User: A catalytic threonine marks this site on ENPP4 (UniProt Q9Y6X5), a nucleotide-hydrolysing enzyme. What does a nanobody need to fit there?

Target: LPPKLLLVSFDGFRADYLKNYEFPHLQNFIKEGVLVEHVKNVFITKTFPNHYSIVTGLYEESHGIVANSMYDAVTKKHFSDSNDKDPFWWNEAVPIWVTNQLQENRSSAAAMWPGTDVPIHDTISSYFMNYNSSVSFEERLNNITMWLNNSNPPVTFATLYWEEPDASGHKYGPEDKENMSRVLKKIDDLIGDLVQRLKMLGLWENLNVIITSDHGMTQCSQDRLINLDSCIDHSYYTLIDLSPVAAILPKINRTEVYNKLKNCSPHMNVYLKEDIPNRFYYQHNDRIQPIILVADEGWTIVLNESSQKLGDHGYDNSLPSMHPFLAAHGPAFHKGYKHSTINIVDIYPMMCHILGLKPHPNNGTFGHTKCLLVDQWCI

Starting nanobody: EVQLVESGGGVVQPGRSLRLSCAASGFTFDDYAMHWVRQAPGKGLEWIGNIYESGSTFYNPSLKSLVTISRDDSTNTLYLQMNSLRAEDTAIYYCARGYTVYFRSGEYQTKFDYWGKGTLVTVSS

Predicted starting complex, target first:
């Protein structure tokens, strides 16, 4: 039987939610599988970049999805959530579902994972859903399980994406225990439904399942705003992205724009592109703008208005609040093993190993994840 | 059916305070963010602020020091407290039900699907 893998993301699932809230279904999943308590994600700690890093093993500067909002000065193209389907944006890397389905007698399936409804290198996932946030988790799961069970050539790699707890994290903030408890209980029930459906369809014993996320969430406040309009006139720059990492395209001399911004707030770092810290691996792509502003954790950059977000992400990837977790279960994985930390880019070479795929050049380190796998000598 | 009924309007002298109420029915009040919006004579709509189901409040920056929004979920009632009223605060004040959609991009949109008929506040000596 060919190895099969289902990769599931619950957007914005902060790692420490696992110890601060009750997850009977997820805990049973972990008990019979593996847990990585912290996954160090890539900077910036946003949805599109980190989902693509998981499936390519690359830093954002290398895969080209450098933010949720981007501008390419050469082609004059804009990228956003509502304008994400041009293959131009995605073609700087090869995601694992493309590599998988180009193998003899293999297919890939996708339920809403970012990029899976886009033809990348002229190849779109064999089975996919066009992105639509109104489609229920149950319908996404129905499609994925149908494709895993009934496709020819067989689906050997599948992805499933869900928008929570990210949306609720933005709305309430992670410190709202009452509302977040209710939200996270619903997510645990969905995990229970997932496992039960896989068992009922006879898929559970031979399917590897990874449950992970792209980033965490930190608390924001109306007392922690950085007002760009108080520091610089709009006419001096084009704003490509705002908060918590602002992307600034100068309309005048770059040094003049930098000088107007550098003392704007003690709660914001201002970087010329060449001065972006090397540890971010966030410099060598034309889609990264000439000036970026990086707010301190919990601070929001605004344009002379309030923010409707009580929680946010996108901050420095060294912050534990930005880190998701990873849990996995299946024939490739140990049972009852806990691991402290991996890098999010390490997930790609591990998945390639499980599927018997040759990884493209990437930034992951297979050695970081080999202790999760039964076929590897860990010591 | 969703109903929003404002009350507490009237004529008030400058410098005084006024508390407006909005009685809500026909929906689960606890599940929705509620908003206050006003329209001065001959002017467009001006958003005053909102209160989320969690109790968190957000205000128009130009009005932030003058108003307080609260809610009582046990009576399905939304309140607007206005202090130090000025002639320029003369307006029809509307209660509106809204919801904010948070996208995977981190963007959000607030939409208003139901409005009250409004209550007139006249600030005049």
């Amino acid at each position: 039987l060919p190895p099969k893998l289902l990769l599931v993301s619950f957007d914005g699932f902060r790692a420490d939610y696992l110890k601060n809230y009750e997850f009977p279904h997820l805990q049973n999943f972990i008990k019979e599988g593996v847990l990585v308590e912290h996954v160090k994600n890539v900077f910036i700690t946003k949805t599109f970049p980190n989902h693509y890093s998981i499936v390519t093993g690359l830093y954002e500067e290398s895969h080209g999805i450098v933010a949720n909002s981007m501008y390419d000065a050469v082609t004059k193209k804009h990228f956003s959530d509502s304008n994400d389907k041009d293959p131009f944006w995605w073609n700087e890397a090869v995601p694992i579902w493309v590599t998988n389905q180009l193998q003899e007698n293999r297919s890939s399936a996708a339920a809403m994972w970012p990029g899976t409804d886009v033809p990348i290198h002229d190849t779109i996932s064999s089975y996919f859903m066009n992105y639509n946030s109104s489609v229920s988790f149950e319908e996404r799961l129905n499609n994925i399980t149908m494709w895993l069970n009934n496709s020819n050539p067989p689906v050997t790699f599948a992805t499933l994406y869900w928008e929570e707890p990210d949306a609720s994290g933005h709305k309430y903030g992670p410190e709202d225990k009452e509302n977040m408890s209710r939200v996270l209980k619903k997510i645990d029930d969905l995990i229970g439904d997932l496992v039960q459906r896989l068992k009922m369809l006879g898929l559970w014993e031979n399917l590897n399942v990874i449950i992970t996320s792209d980033h965490g969430m930190t608390q924001c406040s109306q007392d922690r705003l950085i007002n760009l309009d108080s520091c610089i006139d709009h006419s001096y720059y084009t704003l490509i992205d705002l908060s918590p990492v602002a992307a600034i395209l100068p309309k005048i001399n770059r040094t003049e724009v930098y000088n107007k911004l550098k003392n704007c707030s003690p709660h914001m770092n201002v970087y010329l592109k060449e001065d972006i810290p090397n540890r971010f691996y966030y410099q060598h792509n034309d889609r990264i703008q000439p000036i970026i502003l990086v707010a301190d954790e919990g601070w929001t950059i605004v344009l002379n208005e309030s923010s409707q977000k009580l929680g946010d992400h996108g901050y420095d990837n060294s912050l534990p609040s930005m880190h998701p977790f990873l849990a996995a279960h299946g024939p490739a994985f140990h049972k009852g093993y806990k691991h402290s930390t991996i890098n999010i880019v390490d997930i790609y070479p591990m998945m390639c190993h499980i599927l018997g795929l040759k990884p493209h050049p990437n930034n992951g380190t297979f050695g970081h994840t080999k202790c999760l796998l039964v076929d590897q000598w860990c010591i | 059916e969703v109903q929003l009924v404002e009350s507490g309007g009237g004529v008030v002298q400058p410098g005084r305070s006024l508390r407006l109420s909005c009685a809500a029915s026909g929906f689960t009040f606890d599940d929705y963010a509620m908003h206050w919006v006003r329209q001065a004579p001959g002017k467009g709509l001006e958003w005053i602020g909102n209160i989320y189901e969690s109790g968190s409040t957000f205000y128009n920056p130009s009005l932030k020091s003058l108003v307080t929004i609260s809610r009582d979920d046990s009576t399905n009632t939304l309140y607007l407290q206005m202090n130090s009223l000025r002639a320029e605060d003369t307006a029809i004040y509307y209660c509106a039900r809204g919801y904010t959609v948070y996208f995977r991009s981190g963007e959000y949109q607030t939409k208003f699907d139901y409005w009250g008929k409004g209550t007139l506040v006249t600030v005049s000596s």

Model: The structures and every shift in binding discussed here are computed, with no measurement to confirm them. Numbering runs sequentially along each chain, not by an antibody scheme. Each mutant builds on the template, the best design so far. Initially that is the starting nanobody, which cannot be placed reliably on the target.

User: What happens with p.Ser54His in the binder's CDR2, plus p.Tyr102Glu, p.Ser105Thr and p.Tyr108Glu in CDR3?

Model: This mutant ranks lower. Two aromatic rings give way to acids, but neither design has a dependable pose, so contacts cannot explain the result.

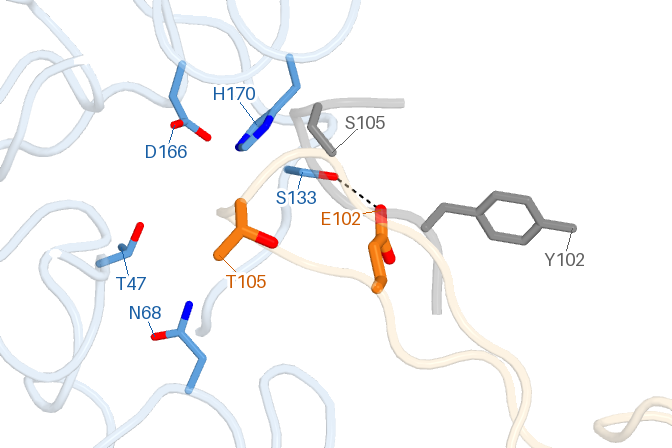
Changes p.Tyr102Glu and p.Ser105Thr near target Thr47, Asn68 and His170, with the old binder overlaid on the new pose (old side chains gray, new orange, target blue). Only one of the repeated predictions is pictured each time, with dashes for its possible hydrogen bonds; a bond that most other predictions lack is treated as absent in the text.

User: And p.Tyr108Trp alone?

Model: Predicted binding is weaker, so the template stays. The CDR3 ring grows, but placement remains too uncertain to say why that hurts.

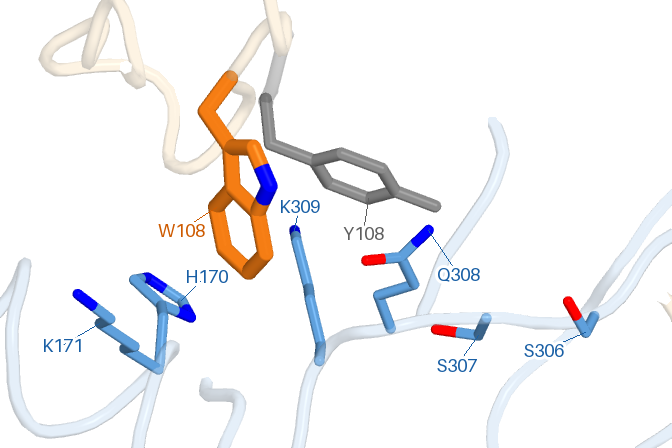
Change p.Tyr108Trp with target His170, Lys171, Gln308 and Lys309.

User: How about p.Thr57Lys in CDR2, with p.Tyr99Glu, p.Val101Tyr, p.Tyr102Trp and p.Phe103Leu in CDR3?

Model: It ranks far higher and becomes the template. A credible pose emerges, with Trp102 resting against target Ala167, His170, Lys171 and Lys309, and Leu103 grazing target Asp81 and Asp166. The other three make no lasting contact. The broad indole plausibly suits the histidine ring and the lysines' hydrocarbon stems, though no single change can take the credit.

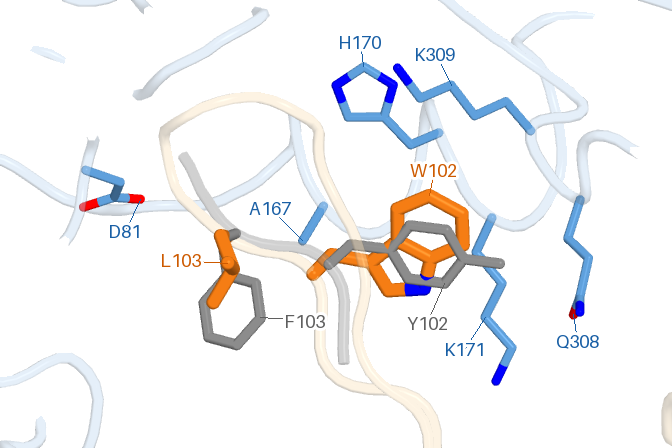
Changes p.Tyr102Trp and p.Phe103Leu with target Asp81, Ala167, His170, Lys171 and Lys309.

User: What does p.Leu103Arg do?

Model: The ranking hardly moves, and Leu103 stays. Arginine turns a glancing contact into a salt bridge with target Asp81. In the framework, Trp47 gains contact with target Gln308 while Pro61 loses target Ser306. The cost of stripping water from the charges may cancel the bridge's benefit.

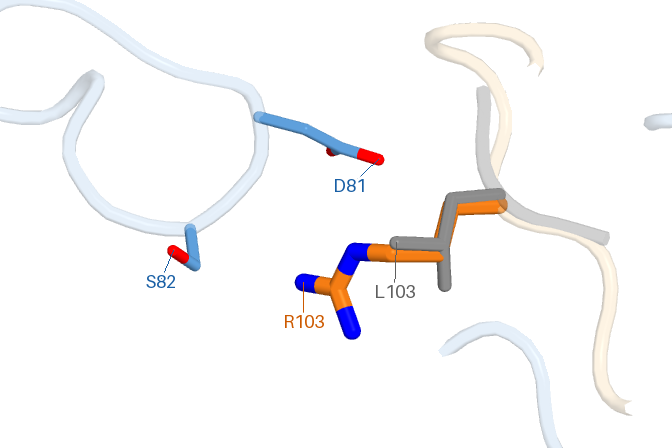
Change p.Leu103Arg with target Asp81 and Ser82.

User: What about p.Thr100His with p.Tyr101Val, both in CDR3?

Model: Predicted binding is far weaker. Neither old residue holds a target contact, and of the new ones only His100 brushes target Gln308. However, binder Tyr108 loses its hydrogen bond to that glutamine's backbone and its packing against target Lys309, suggesting that the pair disturbs the loop's shape.

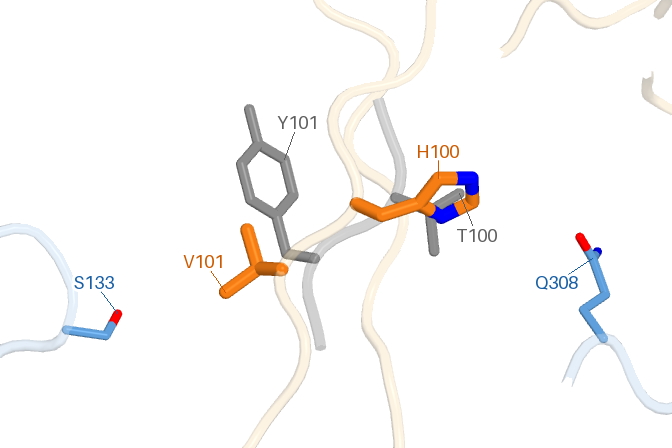
Changes p.Thr100His and p.Tyr101Val with target Ser133 and Gln308.

User: And p.Tyr101Val with p.Lys57His instead?

Model: That ranks about level with the template, which stays. His57 gains a backbone hydrogen bond to target Gln222, while position 101 remains unengaged. Valine's being tolerated here points to His100, or the combination, as the previous mutant's problem.

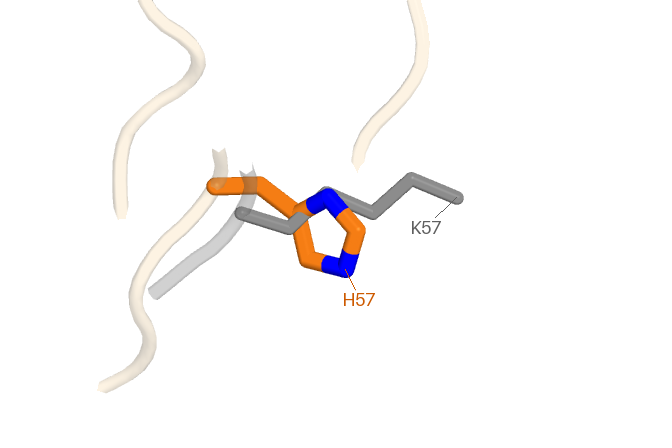
Change p.Lys57His, with no target residue near enough to draw.

User: How do p.Glu107Arg, p.Thr110Ile and p.Lys111Glu fare in CDR3?

Model: Predicted binding is stronger, and all three enter the template. Position 107 trades a salt bridge with target Lys309 for light contact with target Ser80 and Asp81. Ile110 adds packing against target Gln308, while position 111 still has no partner. Binder Trp102 also reaches that glutamine, and binder Leu103 and Ser105 replace Arg104 against target Asp81. Extra packing and a positive charge near that acid may both help.

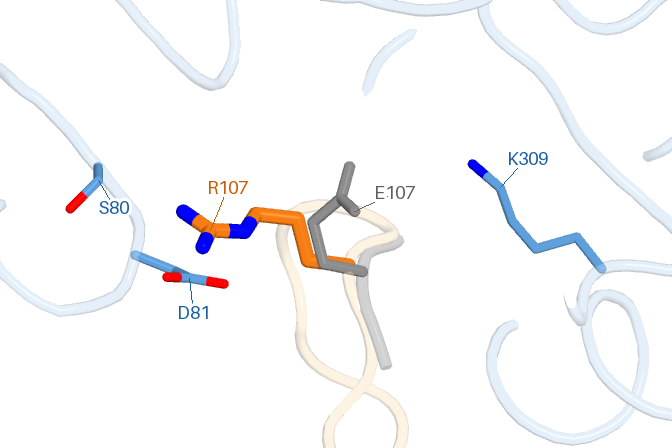
Change p.Glu107Arg with target Ser80, Asp81 and Lys309.

User: What about p.Ala33Thr in CDR1?

Model: The rank is essentially unchanged, so alanine stays. Neither residue engages the target steadily. Small shifts elsewhere may offset each other: binder Glu53 gains a hydrogen bond to target Tyr172, for example, while Trp102 loses target Gln308.

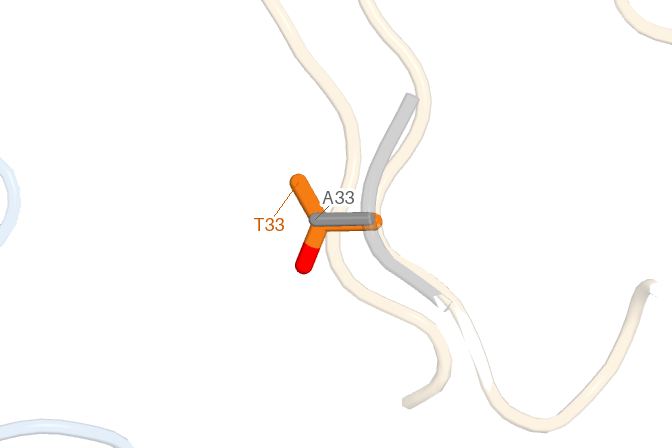
Change p.Ala33Thr, with no target residue within drawing range.

User: Suppose p.Ala33Thr comes with p.Tyr101Val and p.Arg107Glu?

Model: This mutant ranks slightly lower. Thr33 grazes target Lys171, Val101 stays unengaged, and position 107 moves from target Ser80 and Asp81 to a faint contact with Lys309. Binder Trp102 and Leu103 lose packing against target Gln308 and Asp81, respectively. Since the first two changes are tolerated elsewhere, the charge reversal is a plausible but unproven cause.

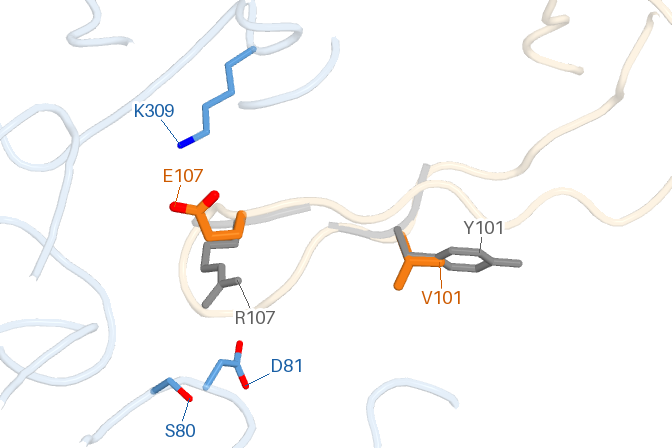
Changes p.Arg107Glu and p.Tyr101Val with target Ser80, Asp81 and Lys309.

User: And p.Ala33Thr with p.Ser54Thr?

Model: Predicted binding is about the same, leaving the template in place. Where Ser54 skims target Asn179, Thr54 lies against target Tyr172, and Thr33 brushes target Lys171. Binder Leu103 loses its packing against target Asp81, perhaps offsetting the gain.

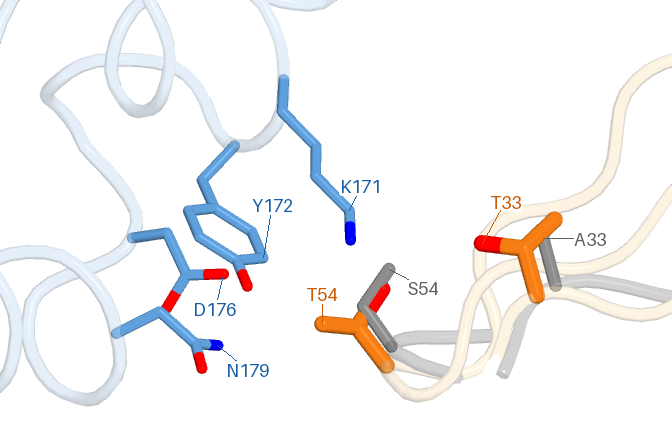
Changes p.Ser54Thr and p.Ala33Thr with target Lys171, Tyr172 and Asn179.

User: What does p.Phe58Asn do in CDR2?

Model: It ranks far lower. Phe58 nestles against target Gln222, Ser307, Gln308 and Leu310, whereas with asparagine the binder has no reliable placement. A small polar amide probably cannot cover the surface that the ring does.

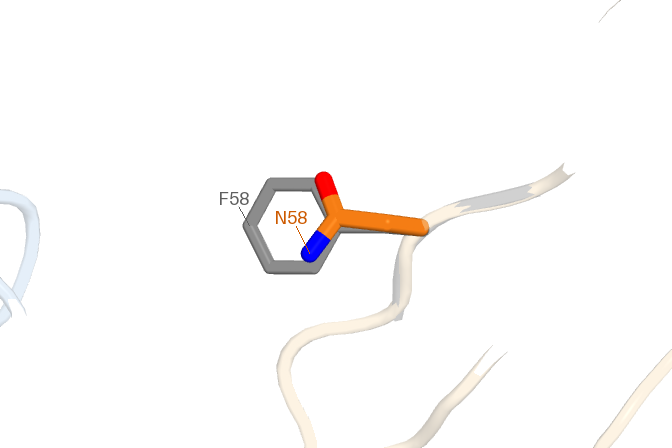
Change p.Phe58Asn, with the old binder overlaid on the new pose and no target residue near enough to draw.

User: What about p.Ser54Thr by itself?

Model: Predicted binding is slightly stronger, making this the template. Position 54 again exchanges a touch on target Asn179 for packing against Tyr172, while binder Arg104 loses target Tyr161. Threonine's extra methyl probably suits the tyrosine ring, though the benefit is small enough to vanish alongside p.Ala33Thr.

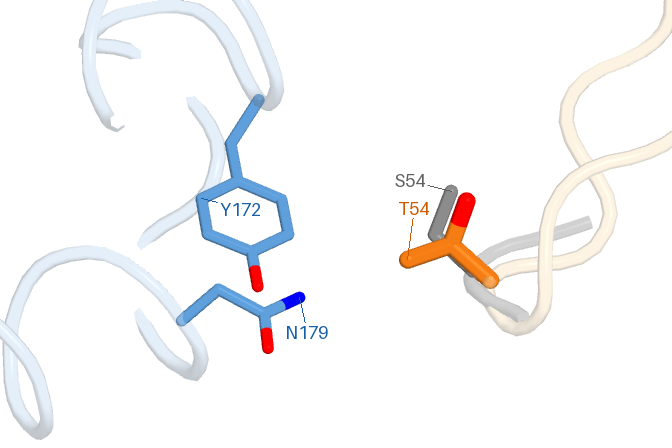
Change p.Ser54Thr with target Tyr172 and Asn179.

User: How about p.Gly106Asn, p.Arg107Tyr and p.Tyr108Gln in CDR3?

Model: The mutant ranks far lower, and its pose becomes uncertain. In the template, Gly106's backbone hydrogen-bonds to target Lys309, and Arg107 now forms a salt bridge with target Asp81. Tyr108 lies against target Gln308 and Lys309, hydrogen-bonding to the former's backbone. Losing glycine's flexibility, the charge or the ring could each matter.

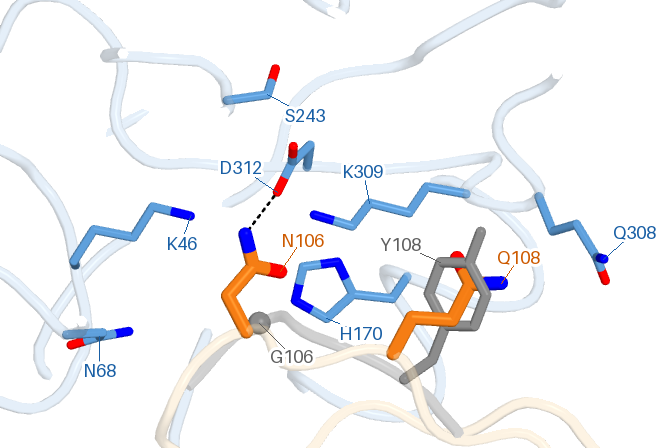
Changes p.Gly106Asn and p.Tyr108Gln with target Asn68, His170, Gln308 and Lys309.

User: And p.Trp102Leu?

Model: Predicted binding is far weaker. Trp102 spans target Ala167, His170, Lys171, Gln308 and Lys309, and with leucine no convincing pose remains. Leucine is probably too small to bridge that helix and loop, so hydrophobicity alone seems insufficient.

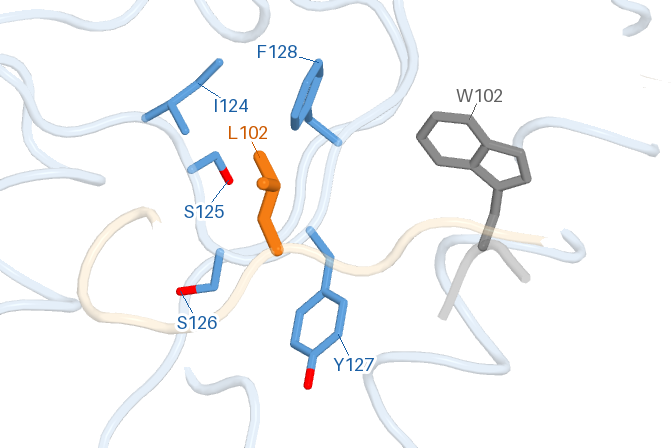
Change p.Trp102Leu, with the old binder overlaid on the new pose, near target Ile124, Tyr127 and Phe128.

User: Which design is best overall?

Model: The template carrying p.Ser54Thr, p.Thr57Lys, p.Tyr99Glu, p.Val101Tyr, p.Tyr102Trp, p.Phe103Leu, p.Glu107Arg, p.Thr110Ile and p.Lys111Glu ranks far higher than the start, with a confidently predicted interface.

Its sequence: EVQLVESGGGVVQPGRSLRLSCAASGFTFDDYAMHWVRQAPGKGLEWIGNIYETGSKFYNPSLKSLVTISRDDSTNTLYLQMNSLRAEDTAIYYCARGETYWLRSGRYQIEFDYWGKGTLVTVSS

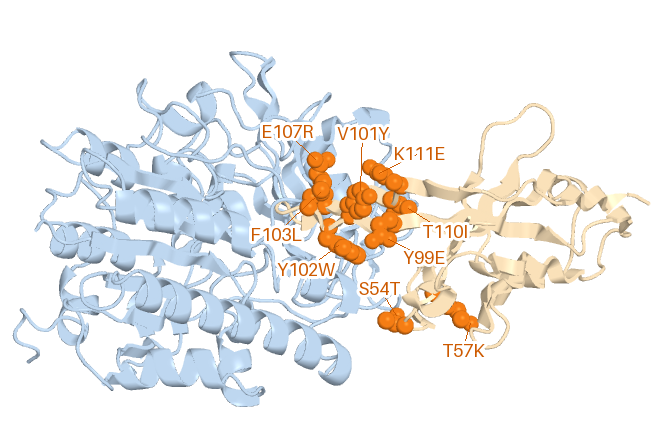
The final complex, with the target pale blue, the binder pale orange and side chains that differ from the start as orange spheres.

User: So what does this target want from a binder?

Model: The predictions most clearly favor large aromatics at binder positions 58 and 102: phenylalanine against the target's Gln308 loop, and tryptophan between that loop and the His170 helix. Binder Asn50, Tyr52, Tyr108 and Ile110 also gather around target Gln308, while Thr54 offers a modest gain against target Tyr172.

The favored design pairs charges too: binder Glu53 with target Lys171, Arg107 with target Asp81, and Arg104 with target Asp84. Arg104's backbone also hydrogen-bonds to the target's catalytic Thr47. An added salt bridge, however, need not improve the rank.

The predictions argue against shrinking binder Phe58 or Trp102, replacing Gly106 through Tyr108 together, or assuming that CDR3 positions without target contacts, such as 100 and 101, are free to change.